The target is an integrase DNA-binding domain-containing protein from Sphingomonadales, or possibly one domain of it: MPLKELEVRYASRRSKDYKLGDGGGLYLLVRPTGSRLWRMKYRFDGKEKLLSFGRYPEVTLAEARLRRAEAKLALARGEDPGPRAAVL

The starting design was a nanobody (VHH): QVQLQESGGGLVQAGGSLRLSCTTSGFSSSRSVISWFRQAPGEEREFVGVISPGSGYTDYADSVKGRFTISRDNAKNTFYLQMNSLKTEDTAVYYCARRLGLPLGSYLTVWGQGTQVTVSS

In silico complex, binder last:
């Protein structure tokens, strides 16, 4: 189920890390500190990898979804969207 | 100077169609990543879809997938958002935007002025 804006906005910290998924490998990681971090799990060359898209609210749900879409475009071209995404 | 200008918005009945245009200048449309966003009154700006350079891989928000299509005409430096099967929930100001990747994963987004789409029931 895709996230709703209110779910992201009011995601509160717990004693341990937890994740709220948006689909397509994108999720919001909620840290015990209260930090809310956008992450994307993906596969490249048979390996599972992880992208970090930055912190909510500086990176909004709409921006995180765009970054997921951009990563998917790179993967469709056979390129790793990982640390080299900054050269786009 | 990089510029984007949206047009083609208006009032349309639910179930109808509109085609929005995004006319660009100051950069090569054939080598650009262009995205569409929308914003309803009192809401956050929402991702709609994106088109890559070249042959034009696209991706869309789930809420519009199957109903909206992004395309480009490089000769006219213009991108299109074809919106079919419109719903009242699609009422918003629609923006096109160009994305520039910056070092360390930062991004710069250049926005158009927006065009209003109103879908009546």
């Amino acid at each position: 189920m895709p996230l709703k804006e209110l779910e992201v906005r009011y995601a509160s910290r717990r004693s341990k890390d937890y994740k709220l998924g948006d689909g397509g490998g994108l999720y919001l990681l909620v840290r015990p500190t209260g930090s809310r971090l956008w992450r994307m799990k993906y596969r490249f060359d048979g390996k599972e990898k992880l992208l970090s898209f930055g912190r909510y609210p500086e990176v909004t749900l709409a921006e995180a979804r765009l970054r997921r879409a951009e990563a998917k475009l790179a993967l469709a071209r056979g390129e790793d969207p990982g640390p080299r995404a900054a050269v786009l | 100077q990089v510029q984007l200008q949206e047009s083609g918005g208006g009032l349309v009945q639910a179930g109808g169609s509109l085609r929005l245009s995004c006319t660009t200048s100051g950069f090569s449309s054939s080598r650009s990543v262009i995205s569409w966003f929308r914003q309803a009154p009192g809401e956050e700006r929402e991702f709609v879809g994106v088109i890559s350079p070249g042959s034009g891989y696209t991706d869309y928000a789930d809420s519009v997938k199957g109903r909206f299509t992004i395309s480009r005409d490089n000769a006219k430096n213009t991108f299109y958002l074809q919106m079919n099967s419109l719903k009242t929930e699609d009422t918003a100001v629609y923006y096109c935007a160009r994305r520039l990747g910056l070092p360390l994963g930062s991004y710069l987004t250049v926005w158009g002025q927006g065009t209003q789409v109103t879908v009546s029931s």

The site was a mostly helical surface, with a nonpolar strip of A62, L66, A69 and L73 bordered by charged side chains. Numbering is sequential along each chain and follows no antibody scheme. The binder covered the strip with framework residues F37 and F47 and CDR2 residues V50 and S52. Around it, salt bridges joined binder E44 to target R9, binder D59 to target K72, and binder R99 to target E63 and E70. Every structure and every effect on binding described here was predicted by computation, and none was measured.

## Variant 1: T58M

The CDR2 substitution T58M was predicted to bind more weakly than the starting design. Threonine had only grazed target L73, and with methionine the complex could not be modelled reliably. So marginal a contact does not explain the loss.

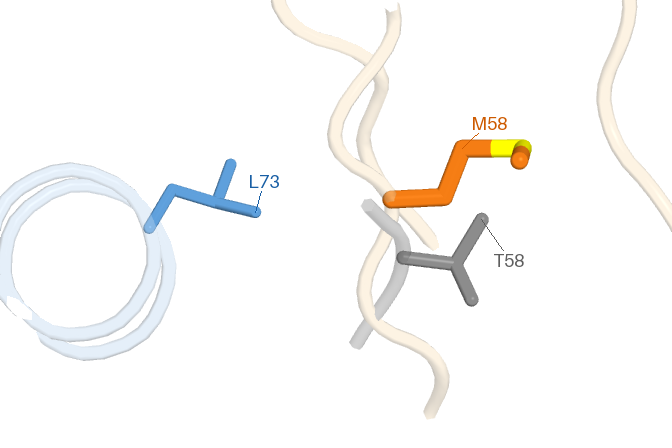
T58M near target L73, with the old side chain in gray, the new one in orange and the target residue in blue. In every panel, a dashed line is a polar contact in that particular model; the text goes by what most predictions agree on, which may be fewer bonds.

## Variant 2: R99H

With R99H in CDR3, predicted binding was weaker. The arginine had paired with target E63 and E70 and rested against L66, despite the like charge of target R67 nearby. Histidine gave no dependable pose; shorter and mostly uncharged, it probably could not serve the two glutamates.

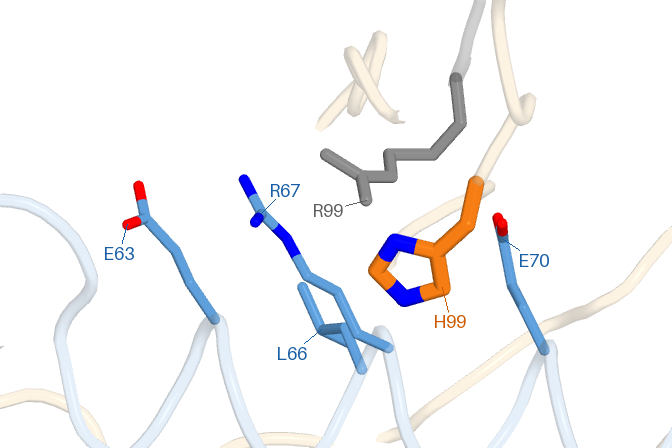
R99H with target E63, L66, R67 and E70.

## Variant 3: V33K

V33K, in CDR1, was predicted to bind more weakly. Valine had made glancing contact with target E70, so a lysine might have found a partner there, but the binder's placement became uncertain. Perhaps a long, charged side chain fitted poorly where binder R99 already engaged that glutamate.

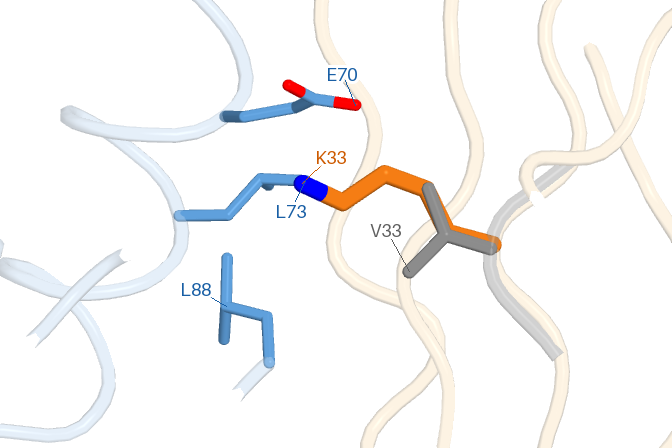
V33K laid onto the earlier design's pose, with target E70, L73 and L88.

## Variant 4: R31W and P53W

Together, R31W in CDR1 and P53W in CDR2 were predicted to bind more tightly, and this variant became the working design. Neither original residue had a consistent contact. W31 now lay against target A74 and E79, while W53 still had no regular partner.

The pose also moved: binder Y57 exchanged target R77 for L73, binder F47 left target A69, and binder V50 left target L66. The added surface at position 31 is a plausible contributor, but neither substitution was tested alone.

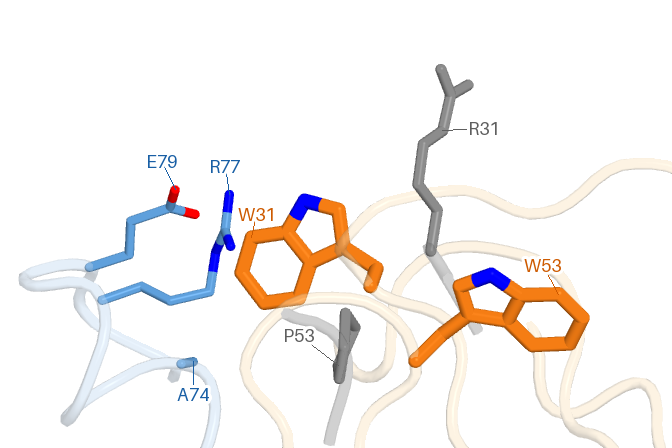
R31W and P53W with target A74, R77 and E79, the old binder laid onto the new pose.

## Variant 5: P103N

Predicted binding was far weaker with P103N in CDR3. Proline had only brushed target E70, yet the asparagine variant could not be placed with confidence. That contact seems too slight to account for the result, and the proline ring may instead have been holding the loop in shape.

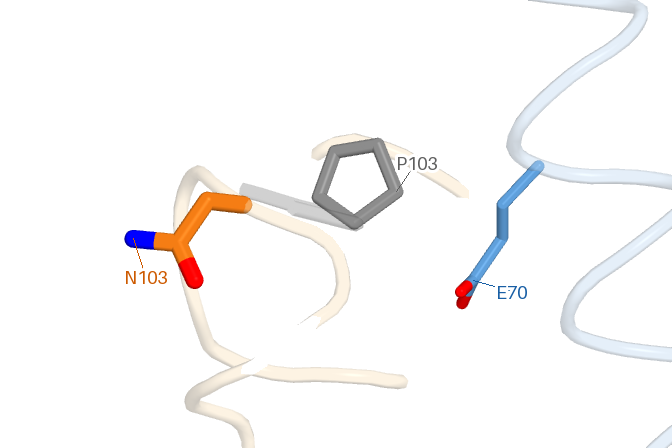
P103N beside target E70.

## Variant 6: Y57G

Y57G, in CDR2, was predicted to bind far more tightly and was carried forward. Tyrosine had rested on target K72 and L73, whereas glycine just skimmed L73. The binder settled into a new pose in which F47 and D59 met target A69 and V50 regained target L66, although binder S52 lost target L73. The bulky ring may have been keeping its neighbours from seating on the nonpolar strip.

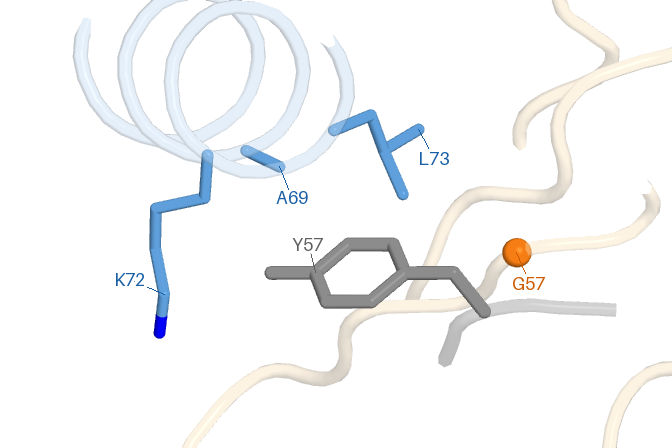
Y57G with target A69, K72 and L73.

## Variant 7: W31Y and G105Q

Combining W31Y in CDR1 with G105Q in CDR3 tightened predicted binding, and both entered the working design. W31, by then, lay against target R84; tyrosine instead met R77 and E79 and formed a hydrogen bond to E79. Where glycine had scarcely reached target A86, glutamine lay along A86 and V87.

More of CDR3 engaged as well, with P103 against target E70 and L104 against target R67 and E70. A better seated loop could explain the gain, though this variant did not separate the two substitutions.

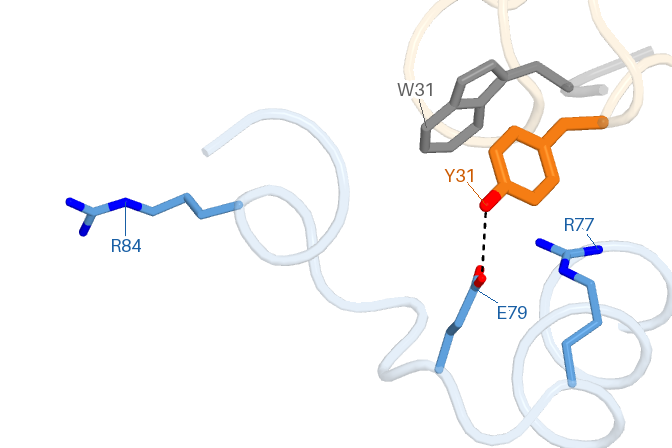
W31Y with target R77, E79 and R84.

## Variant 8: Y31F and R99Q

The variant carrying Y31F and R99Q was predicted to bind far more weakly, and it yielded no trustworthy pose. Phenylalanine lacked the hydroxyl available for bonding to target E79, and glutamine lacked the charge that had paired with target E63 and E70. The earlier histidine result cast suspicion on position 99, but this pair alone could not settle the matter.

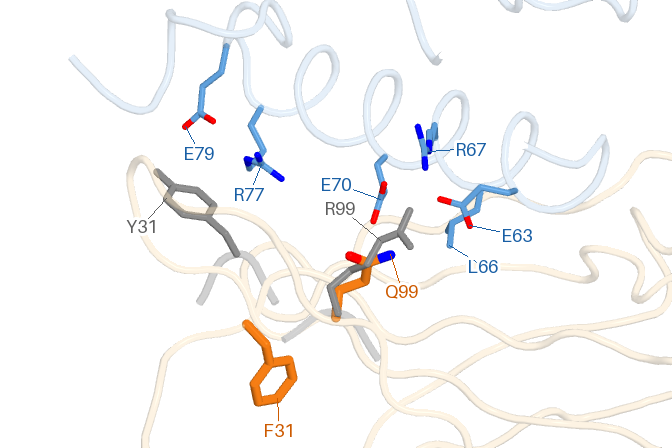
R99Q and Y31F laid onto the earlier design's pose, with target E63, L66, R67, E70, R77 and E79.

## Variant 9: R99N and Q105V

Two CDR3 substitutions, R99N and Q105V, greatly weakened predicted binding. Asparagine kept neither the arginine's salt bridges nor its contact with target L66, and valine did not hold target A86 or V87. The binder shifted, losing the hydrogen bond from Y31 to target E79 and a contact between framework D62 and target P2. Both new side chains were probably too short for their predecessors' roles, and the positive charge was gone.

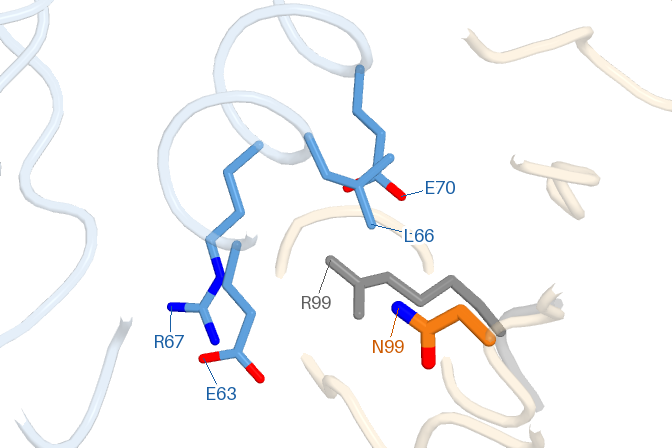
R99N with target E63, L66, R67 and E70.

## Variant 10: R99M and L104F

R99M with L104F was predicted to bind far more weakly. In the working design, L104 of CDR3 nestled among target R67, E70, A71 and P81, a space that a phenyl ring might overfill. Methionine retained much of arginine's length but could not form salt bridges. With no reliable model of the complex, either explanation remained possible.

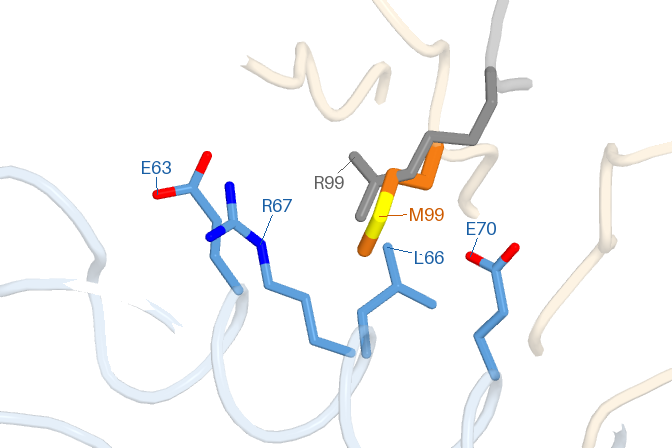
R99M with target E63, L66, R67 and E70.

## Variant 11: G101L

Adding a side chain to CDR3 through G101L gave weaker predicted binding. Glycine had no lasting contact, and leucine only just reached target L88. Binder V33 and R99 gained packing against target E70, but binder P103 lost it, while binder L104 left target R67 and binder D62 left target P2. The loop may have needed glycine's flexibility or small size to seat well.

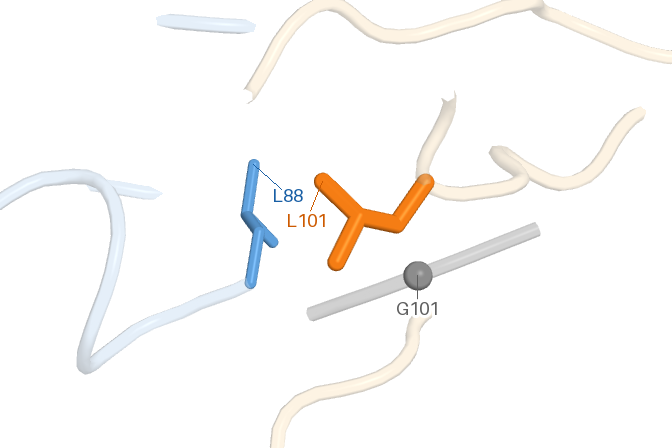
G101L near target L88.

## Variant 12: T58S and Y107N

T58S in CDR2 and Y107N in CDR3 were together predicted to bind more weakly. Serine grazed target L73 just as threonine had, but asparagine kept little of the tyrosine's contact with target R67. Elsewhere, binder Y31 lost its hydrogen bond, and binder V50 and D62 parted from target L73 and P2, respectively. Aromatic rings pack well against arginine, so losing the ring is a reasonable, though unisolated, explanation.

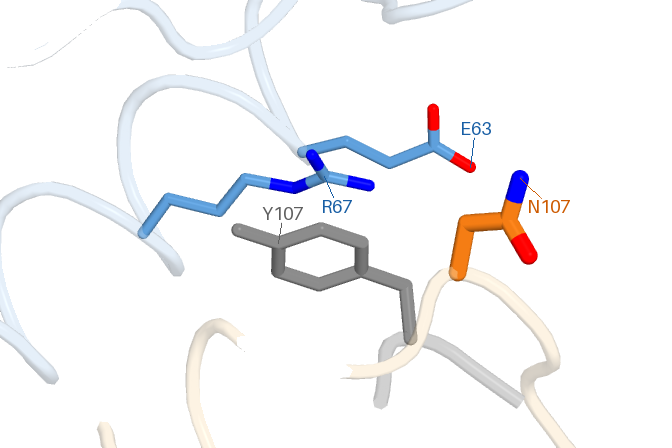
Y107N with target E63 and R67.

## Variant 13: R99L and Y107S

Predicted binding fell sharply with R99L and Y107S, and no convincing pose emerged. The pair removed both the charge facing target E63 and E70 and the ring against target R67. Leucine might have suited target L66, but nonpolar contact was apparently not enough to make up for those losses.

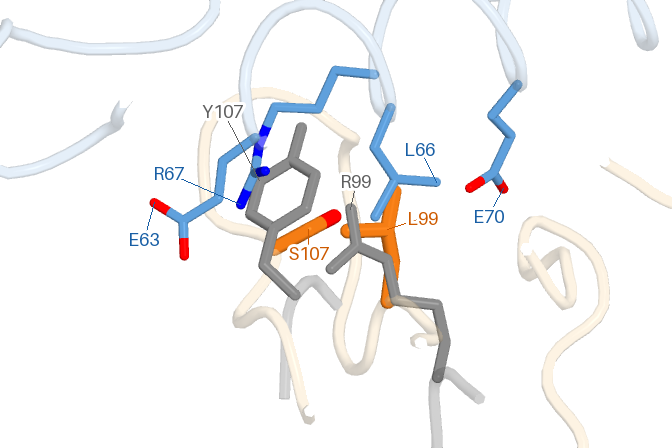
R99L and Y107S with target E63, L66, R67 and E70.

## Variant 14: T58V and D59Y

The adjacent CDR2 substitutions T58V and D59Y left predicted binding about the same, so the working design was kept. Valine remained at the fringe of target L73. Tyrosine gave up the aspartate's salt bridge to target K72, but it still lay against A69 and K72 and added a hydrogen bond to target R68. One polar interaction may have compensated for the other.

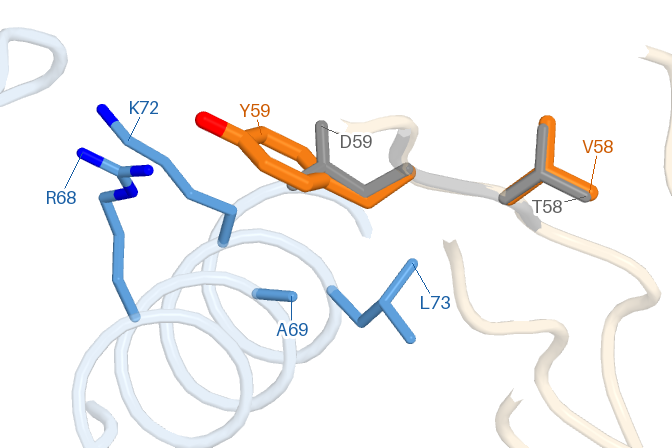
D59Y and T58V with target R68, A69, K72 and L73.

## Variant 15: Y31S and G57N

With Y31S and G57N, the binder was predicted to bind about as tightly as before, and neither was adopted. Serine lost the tyrosine's contacts with target R77 and E79, while asparagine lightly touched target A76 as well as L73. Unless the substitutions offset each other, the contacts at position 31 mattered less than their appearance suggested.

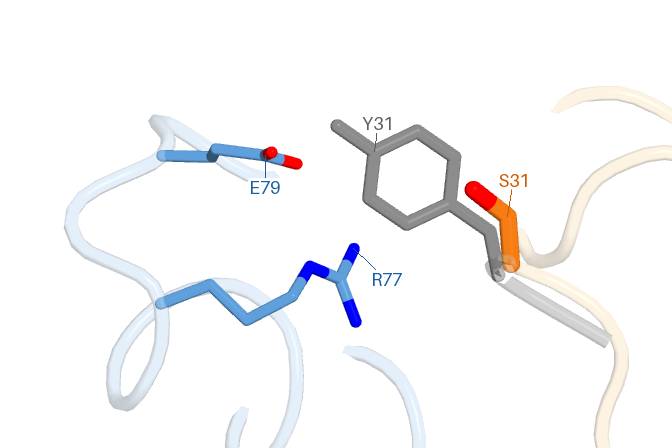
Y31S with target R77 and E79.

## Variant 16: Y31F

On its own, Y31F made no appreciable difference to predicted binding, and tyrosine stayed. Phenylalanine held no consistent contact with target R77 or E79, so the packing and hydrogen bond there appeared dispensable. This also pointed to R99Q as the main cause of the large loss in variant 8.

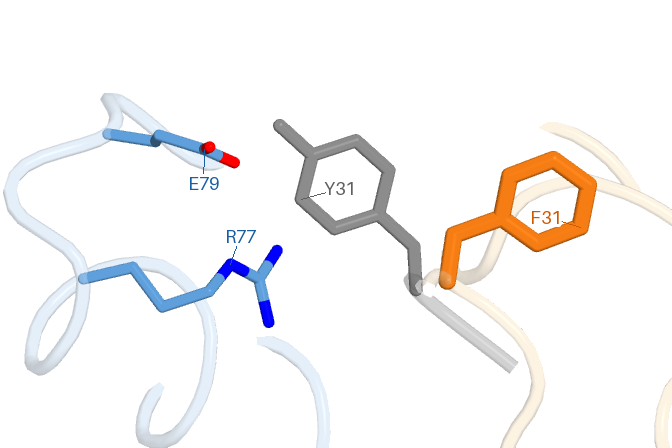
Y31F with target R77 and E79.

## Variant 17: T58R and P103K

T58R together with P103K was predicted to bind far more weakly. Arginine, like threonine, merely skimmed target L73. Lysine lay against target V87 instead of pairing with E70, where the proline had rested. Binder Y31 lost target R77 and its hydrogen bond to E79, and binder D62 lost target P2. As with P103N, altered loop shape is a plausible cause, although T58R may have contributed.

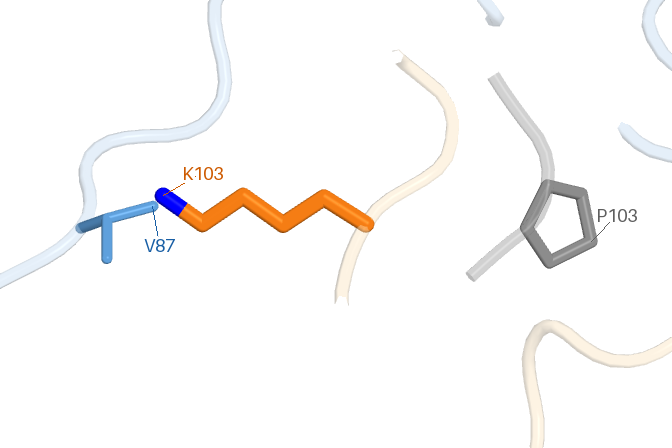
P103K with target V87, the old binder laid onto the new pose.

## Variant 18: Y31K and R99L

Much weaker binding was predicted for Y31K combined with R99L, and the binder's position was left unresolved. Lysine replaced the ring against target R77 and E79, while leucine removed the charge that had engaged target E63 and E70. Since position 31 had tolerated other side chains, R99L was the likelier cause, though lysine was never tested there alone.

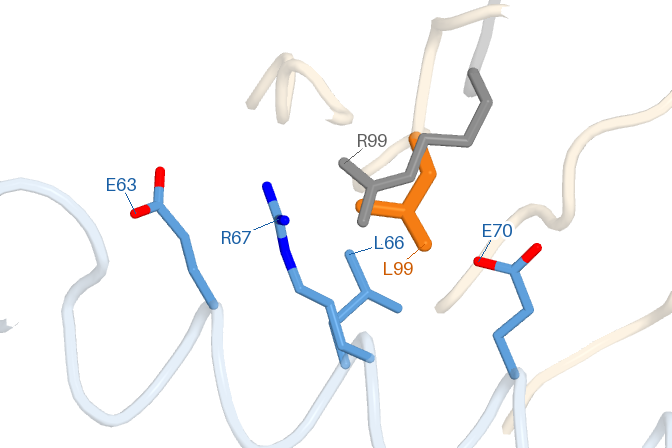
R99L with target E63, L66, R67 and E70.

## The final design and what the target favors

The best design overall was variant 7: QVQLQESGGGLVQAGGSLRLSCTTSGFSSSYSVISWFRQAPGEEREFVGVISWGSGGTDYADSVKGRFTISRDNAKNTFYLQMNSLKTEDTAVYYCARRLGLPLQSYLTVWGQGTQVTVSS

It differed from the start by R31Y, P53W, Y57G and G105Q and was predicted to bind far more tightly, with a confidently modelled interface.

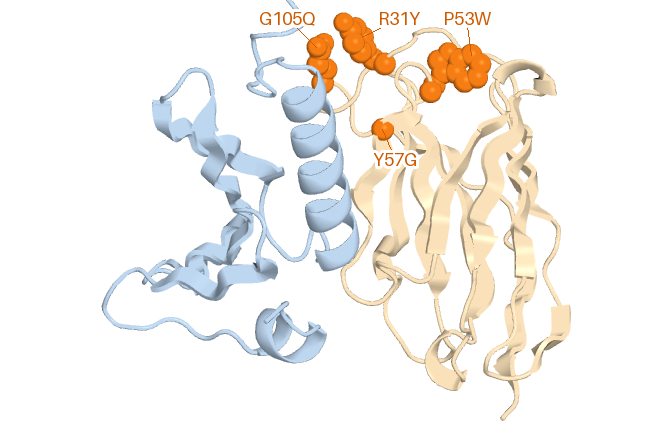
The whole final complex, with the target in pale blue, the binder in pale orange and side chains that differ from the start as orange spheres.

The predictions favor a binder that covers the nonpolar strip and meets the charges along its edge. Binder F37, F47 and V50 supplied the hydrophobic cover around target L66, and binder E44 paired with target R9, although none of these was varied. The clearest preference was for arginine at binder position 99, long enough to lie against target L66 and charged to engage E63 and E70. Every variant that replaced it was predicted to bind more weakly, though most carried a second substitution.

Elsewhere in CDR3, the predictions favor glycine at 101 and proline at 103, probably for loop shape. Paired substitutions gave less direct support for leucine at 104, glutamine at 105 against target A86 and V87, and an aromatic ring at 107 against target R67. In CDR2, a small residue suited position 57, while position 59 accepted aspartate or, alongside T58V, tyrosine. Binder position 31 was forgiving despite its visible contacts, and the contribution of W53 remained unknown.

The predictions argue against tyrosine at binder position 57, lysine at 33 and possibly long side chains at 58, and most strongly against giving up R99 or P103.